Our target is an AraC family transcriptional regulator from an unclassified Vibrio, possibly just one domain of it: MNYSIQFENTNHHHIAVTPRKKALKHSLLTVTQGVVLIKIGKNEFAVESGQYFWIPADCLVSITFLAQSIVSTVTFSQRLSDPFTHSVGYVETNDIAVNAFHLLSEVPSNDEYHKVLLEVVRHEVRNIKPKLTTNSLSQQFNSWLPDNNAGLNAEVHLSLKLREARKRLLSGQKTEQVASEVFNLSTEEFRTLYEFGFGVTPQ

Our starting binder is a nanobody: QVQLVESGGALVQPGGSLRLSCAASGFIDRYAVIRWYRQAPGKEREWVAGMITFIDLASYEDSVKGRFTISRDDARNTVYLQMNSLKPEDTAVYYCNVDSSGQYWGQGTQVTVSS

Predicted structure:
């Protein structure tokens, strides 16, 4: 189907990490529950519940969805003639945009009202002024290391260690080595933890 | 600092059950990993079971899966290993281990499975 403007709402029961790719569409992303990390260049930007974040097309981005996060996104085709901003970052929303996102999650996608709500969001994004700033939570994520929780809570620290472990496995490190080095766990303890975090076994 | 004392080791017939206890004196960090190891005569110490405490996530060595259960009781500051369907090859000294801000070991408790 050819949809120039699309809404998606996703419940991430497990950690998900997207590959680092140029965005194919413009998107306005919001988090209704949990935390999402948007990596741009060398920095990560934490998007918390109630925040809005604009990712223009062609932005080179990787996104980490922490477990139990709920994320809503409206995407816009590059074929649209609208003068979408090429700036990336946090967006101060208004009540019109906030209410449209809420209703989009409740109205079936084949309902005519759903299309009206998408056009409302389209109109509202014309005037956004995204700001790419590093708030204190983002500074904590950027300071994080496997051996330094950077003041992040235990669930978040564990999730980031799992993401690091996944990165090492994808780069070809053996499961036993990753389990020992990242977690000081046996291979079986690590496999159990990895499946808990990602919903799949490593390898 | 944590001090660990295992108990519950005994002589039992094949097919029998035992519950090992590991009483801790001192604080166990919520992020600790709690483990049971065993060492049979002439063999190296081997990992048996582990628990990542803050998510209550248990893991087991293949030969004990479905027969052994690790658990804990925070109120009593005690870790358990429930051992069912015991076999002669389960004969060993069993050790409790807590991996927290340091490694802590108990003195061990003897389990003998024999007719």
């Amino acid at each position: 189907m050819n949809y120039s403007i699309q809404f998606e709402n996703t419940n991430h029961h497990h950690i998900a990490v997207t590959p680092r790719k140029k965005a194919l569409k413009h998107s306005l992303l919001t988090v209704t529950q949990g935390v999402v990390l948007i990596k741009i260049g060398k920095n990560e930007f934490a998007v918390e519940s109630g925040q809005y974040f604009w990712i223009p097309a062609d932005c080179l981005v990787s996104i980490t969805f922490l477990a139990q996060s709920i994320v809503s996104t409206v995407t816009f085709s590059q074929r649209l003639s609208d003068p979408f901003t090429h700036s990336v970052g946090y967006v101060e929303t208004n009540d019109i945009a906030v209410n449209a996102f809420h209703l989009l999650s409740e109205v079936p996608s084949n309902d005519e009202y759903h299309k009206v709500l998408l056009e409302v969001v389209r109109h509202e994004v014309r005037n956004i002024k995204p700001k790419l700033t590093t708030n204190s939570l983002s500074q904590q994520f950027n300071s994080w290391l496997p051996d330094n929780n950077a003041g992040l809570n235990a669930e978040v620290h564990l999730s980031l260690k799992l993401r690091e472990a996944r990165k090492r496995l994808l780069s070809g490190q053996k499961t036993e080595q990753v389990a020992s080095e990242v977690f000081n766990l046996s291979t079986e303890e690590f496999r159990t933890l990895y499946e808990f975090g990602f919903g799949v076994t490593p390898q | 600092q944590v001090q660990l004392v295992e108990s519950g080791g005994a002589l039992v017939q094949p097919g029998g059950s035992l519950r090992l206890s590991c009483a801790a004196s001192g604080f166990i960090d919520r992020y600790a990993v709690i483990r049971w190891y065993r060492q049979a005569p002439g063999k190296e110490r081997e990992w048996v079971a582990g628990m990542i405490t803050f998510i209550d996530l248990a893991s087991y060595e293949d030969s004990v899966k479905g027969r052994f259960t690790i658990s804990r009781d925070d109120a009593r500051n005690t870790v358990y290993l429930q051992m069912n369907s015991l076999k002669p090859e389960d004969t060993a000294v069993y050790y409790c281990n807590v991996d927290s801000s340091g490694q802590y070991w108990g003195q061990g408790t003897q389990v003998t499975v024999s007719s």

The site is largely helical. The target offers a hydrophobic patch of Leu158, Leu193 and Phe196, along with Ala154, Thr192, the acidic Glu155, Glu188 and Glu189, and a loop carrying Asn184 and Leu185. The nanobody meets the patch with CDR2 and Glu189 with Arg35 and Trp47.

Numbering runs sequentially along each chain, without an antibody scheme, so every residue here numbered above 115 is the target's. All the structures and binding effects come from computation, and none has been measured. Each step mutates the best design so far, which we call the template.

We begin with F54L in CDR2, where the binder's Phe54 rests against Ala154, Glu155 and Leu158. The mutation is predicted to boost binding. Leu54 keeps Ala154 and Leu158, and neighboring Ile55 now reaches Leu158 too, so the smaller side chain may let the loop settle better. This becomes the template.

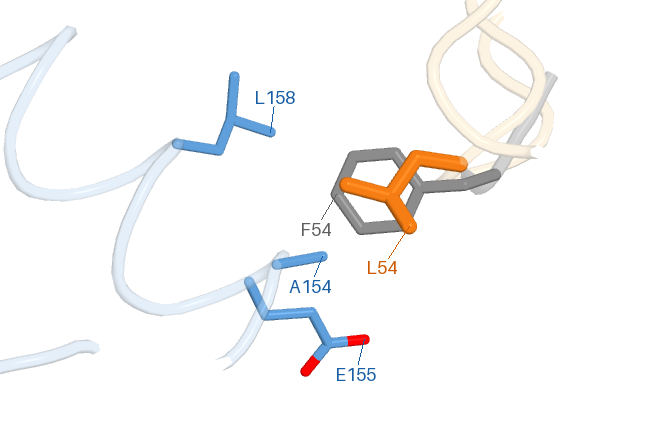
F54L beside Ala154, Glu155 and Leu158, with the old side chain gray, the new one orange and the target's residues blue. In every panel, a dashed line is a polar contact in that particular model; the text goes by what most predictions agree on, which may be fewer bonds.

Next comes G50Y, at a CDR2 glycine that only grazes the target's Glu189. This variant is expected to be a far weaker binder. No reliable pose emerges, perhaps because a rigid ring is hard to accommodate so near that glutamate.

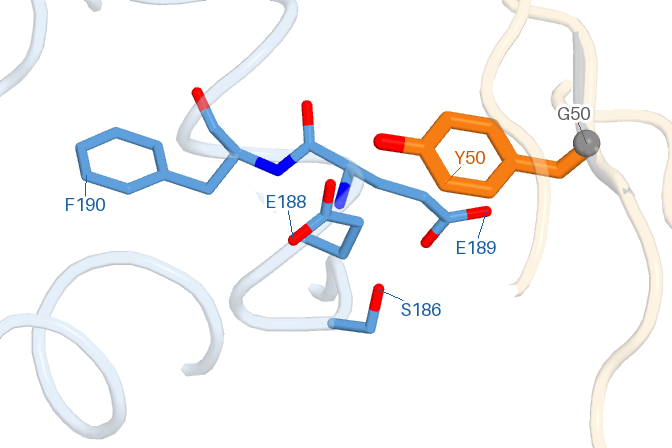
G50Y laid onto the earlier pose, near the target's Ser186, Glu188, Glu189 and Phe190.

L57V shortens a CDR2 leucine that lies across the target's Thr192, Leu193 and Phe196. Predicted binding drops sharply. Val57 holds only Phe196, and Ile55 loses Leu158. Leucine's reach seems necessary to span this surface.

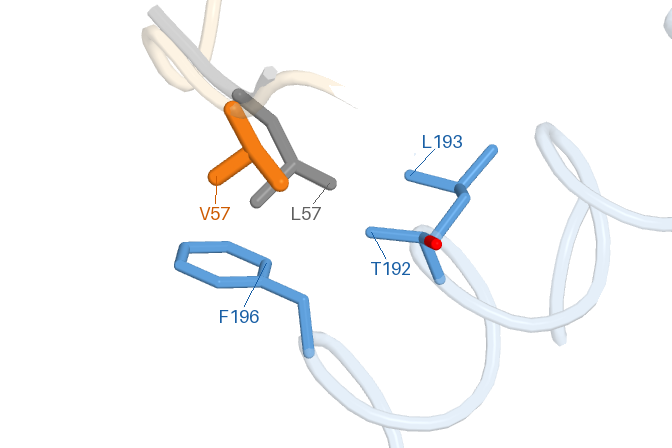
L57V with the target's Thr192, Leu193 and Phe196.

Nearby, I55V trims a CDR2 residue touching the target's Leu158 and Phe196. The mutation is predicted to be harmless, though no help. Val55 keeps Phe196 and gives up Leu158, while the binder's Ile52 picks up Leu185, which may compensate. The template stays as it is.

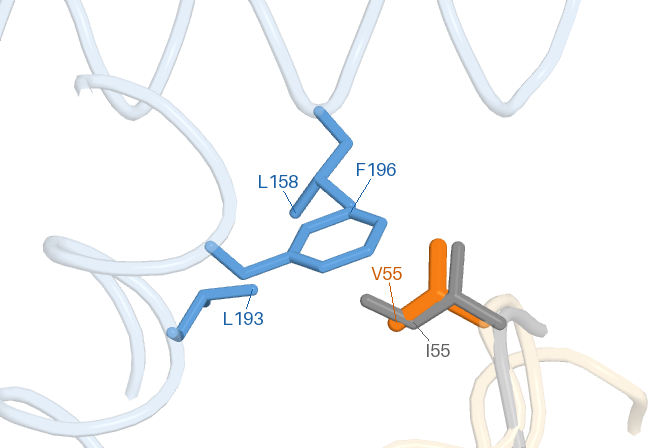
I55V among the target's Leu158, Leu193 and Phe196.

In CDR1, V33T puts a hydroxyl on a side chain that sits against the target's Leu185. Binding is predicted to stay about the same. Thr33 only brushes Leu185 and Glu189, suggesting that the valine's contact contributes little. We keep valine.

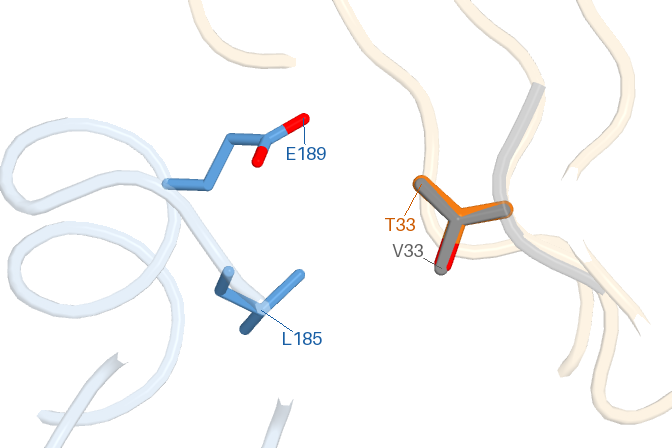
V33T near the target's Leu185 and Glu189.

Now we pair Y31H with R35W, both in CDR1. Tyr31 touches the target's Ala154, while Arg35 hydrogen-bonds to the Asn184 backbone and forms a salt bridge with Glu189. Together they are predicted to be very harmful, and the model cannot place the binder with confidence. Losing the positive charge opposite Glu189 is a plausible cause, but this step cannot separate the two mutations.

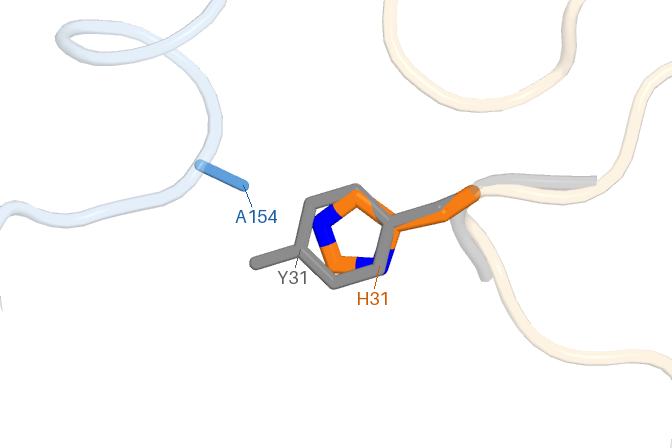
Y31H laid onto the earlier pose, beside the target's Ala154.

The following step combines I55V with A58P in CDR2. Ile55 lies on the target's Leu158 and Phe196, and Ala58 scarcely meets Thr192. This design is predicted to bind more tightly. Val55 retains both partners this time, while Pro58 remains at the margin. Since I55V alone made no difference, the proline appears to matter, by itself or with the valine, perhaps by stiffening the loop. Both mutations enter the template.

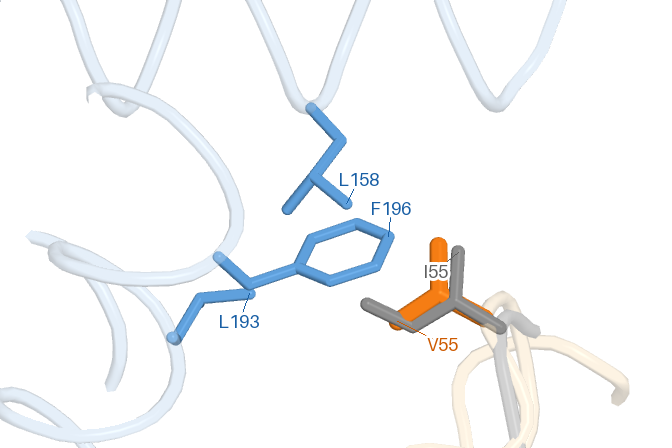
I55V in the paired variant, with the target's Leu158, Leu193 and Phe196.

Over in CDR3, G102K replaces a glycine that has no lasting contact with the target. Predicted binding is essentially unchanged. The lysine finds no steady partner either, presumably being too far away, and we leave it behind.

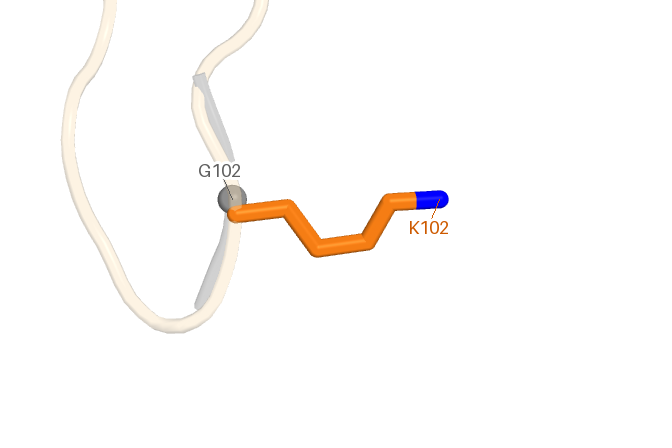
G102K, with no target residue close enough to draw.

G50V and S59D come together in CDR2, where Gly50 skims the target's Glu189 and Ser59 leans on Thr192. The pair is predicted to diminish binding severely, leaving no dependable pose. Aspartate could be repelled by Glu188 and Glu189, and branched valine could crowd the interface. Either or both may be responsible.

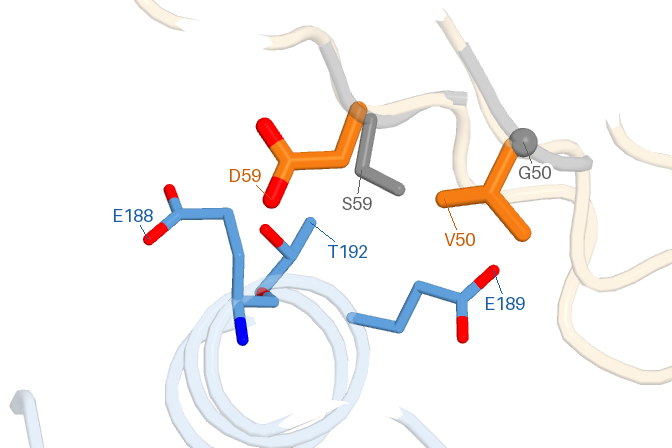
S59D and G50V laid onto the earlier pose, near the target's Glu188, Glu189 and Thr192.

Then we try R30Y in CDR1 with P58I in CDR2. The old residues make only glancing contact, Arg30 with the target's Ala154 and Pro58 with Thr192. We get what is expected to be a weaker binder. Tyr30 settles on Ala154 and Ile58 stays marginal, but Tyr31 loses Ala154, Val55 loses Leu158 and Ser59 loses Thr192. That would fit a loop loosened without its proline, although the tyrosine may contribute.

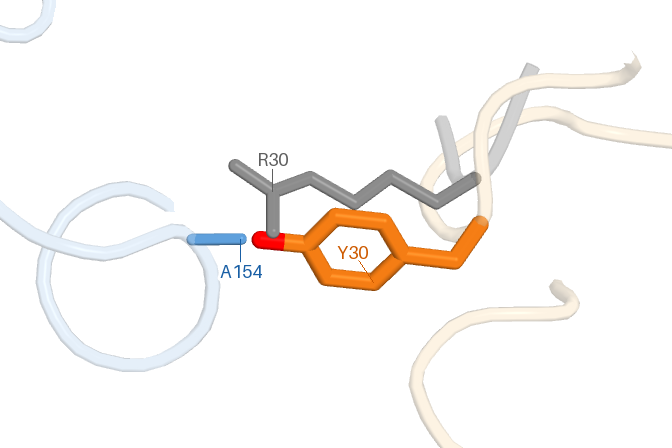
R30Y next to the target's Ala154.

With L57F we return to the binder's leucine over Thr192, Leu193 and Phe196. The variant is predicted to bind much more weakly, and its position on the target becomes uncertain. With valine apparently too short and phenylalanine probably too bulky, shape seems to matter here as well as hydrophobicity.

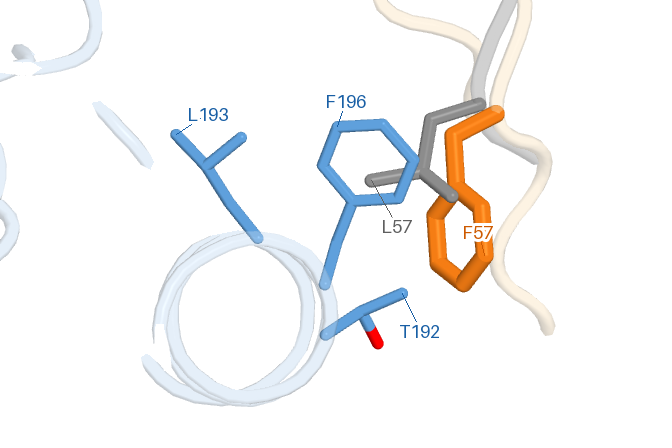
L57F laid onto the earlier pose, against the target's Thr192, Leu193 and Phe196.

G50K revisits the binder's glycine at the edge of Glu189. The predicted effect is neutral. The pose shifts, and Lys50 takes over the salt bridge to Glu189 from Arg35, which now lies against Asn184. Tyr31 gains a hydrogen bond to Glu155, and Val33 leaves Leu185. A flexible, positive side chain can evidently be accommodated where tyrosine could not, but it seems merely to trade contacts. The template keeps glycine.

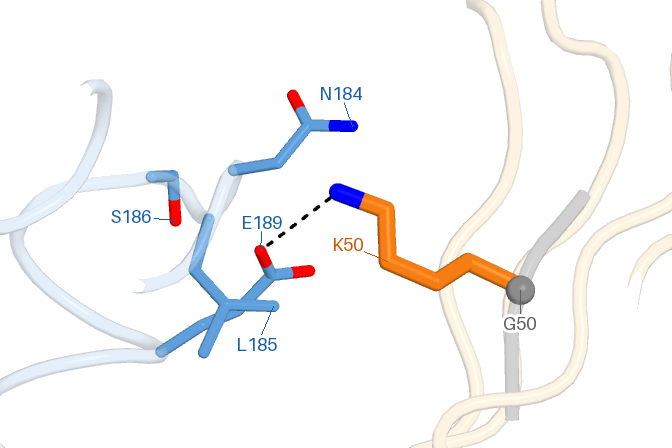
G50K with the old binder laid onto the new pose, near the target's Asn184, Leu185, Ser186 and Glu189.

R35K keeps the charge of the binder's Arg35, which both lies against Glu189 and forms a salt bridge with it. The mutation is predicted to be highly harmful. Lys35 still makes the salt bridge and hydrogen-bonds to the Asn184 backbone, but the packing on Glu189 disappears, as does Val55's contact with Leu158. Arginine's broad, flat tip may supply a fit that charge alone cannot, though these contacts only partly explain so large a loss.

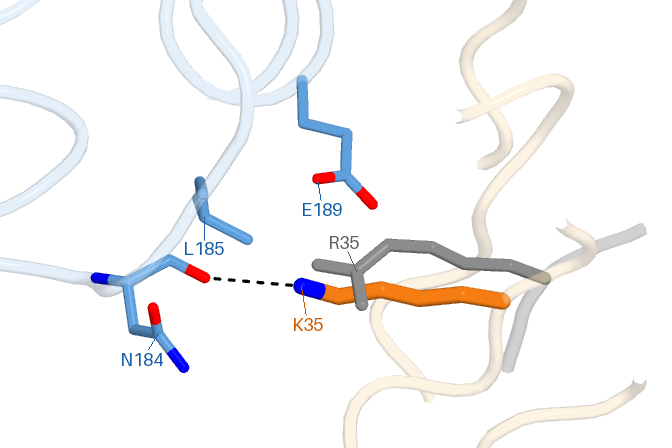
R35K with the target's Asn184, Leu185 and Glu189.

Y31E swaps the CDR1 ring resting on the target's Ala154 for an acidic side chain. This is predicted to be helpful. Glu31 touches the same alanine, so the ring appears dispensable, but the contacts do not explain the gain. The mutation joins the template.

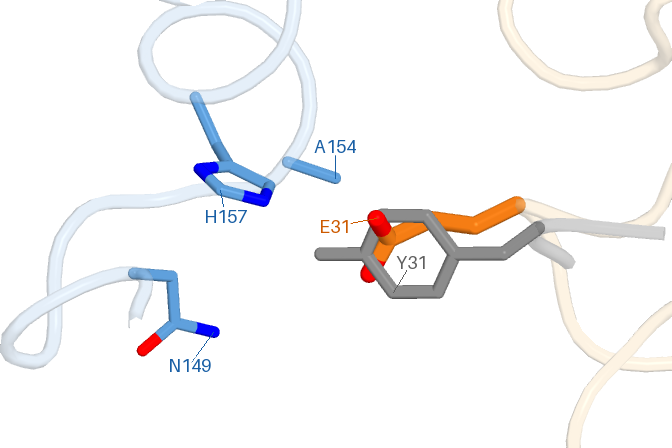
Y31E near the target's Asn149, Ala154 and His157.

D99T alters a CDR3 aspartate that hydrogen-bonds to the target's Asn184. Predicted binding hardly moves. Thr99 makes only faint contact with Asn184, so that hydrogen bond is probably worth little. We retain aspartate.

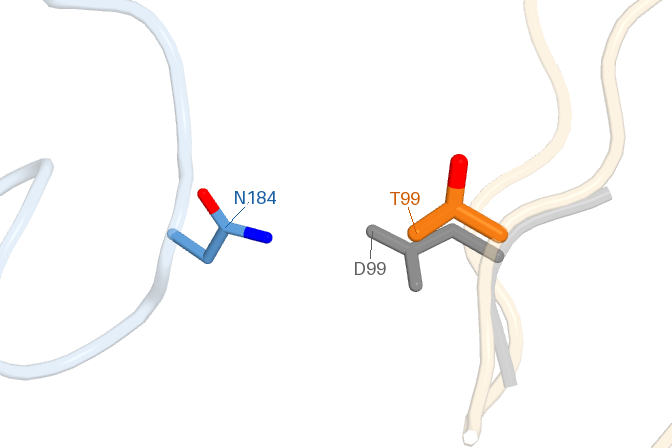
D99T beside the target's Asn184.

The best design overall carries Y31E, F54L, I55V and A58P. It has a confidently modelled interface and is predicted to bind far more tightly than the starting nanobody.

Here is its sequence: QVQLVESGGALVQPGGSLRLSCAASGFIDREAVIRWYRQAPGKEREWVAGMITLVDLPSYEDSVKGRFTISRDDARNTVYLQMNSLKPEDTAVYYCNVDSSGQYWGQGTQVTVSS

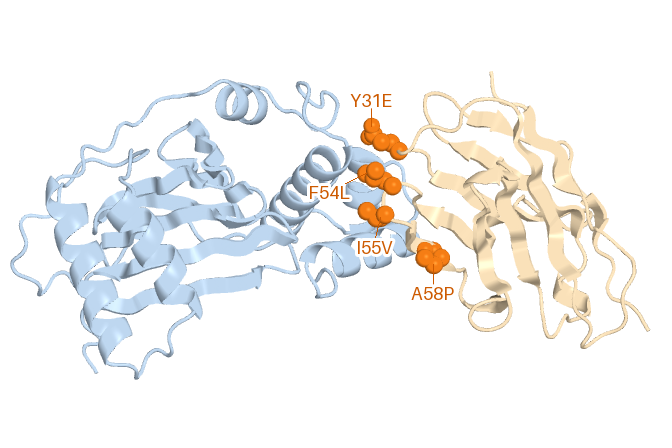
The final complex, with the target pale blue, the binder pale orange and the side chains that differ from the start shown as orange spheres.

So what does this target want? The predictions favor medium-sized aliphatic side chains in CDR2: Leu54 against Ala154 and Leu158, Val55 against Leu158 and Phe196, and especially Leu57 across Thr192, Leu193 and Phe196, with Pro58 alongside. They also favor arginine at binder position 35, facing Glu189, and glutamate over tyrosine at 31. Trp47 on the target's glutamates and Ile52 on Leu193 belong to the interface too, but go untested. Binder positions 33, 99 and 102 tolerate the substitutions tried.

The predictions argue against shrinking or enlarging Leu57, replacing Arg35 even with lysine, or putting an aromatic ring at 50. More tentatively, since they appear only in pairs, they discourage valine at 50, aspartate at 59 near the target's glutamates, and giving up Pro58.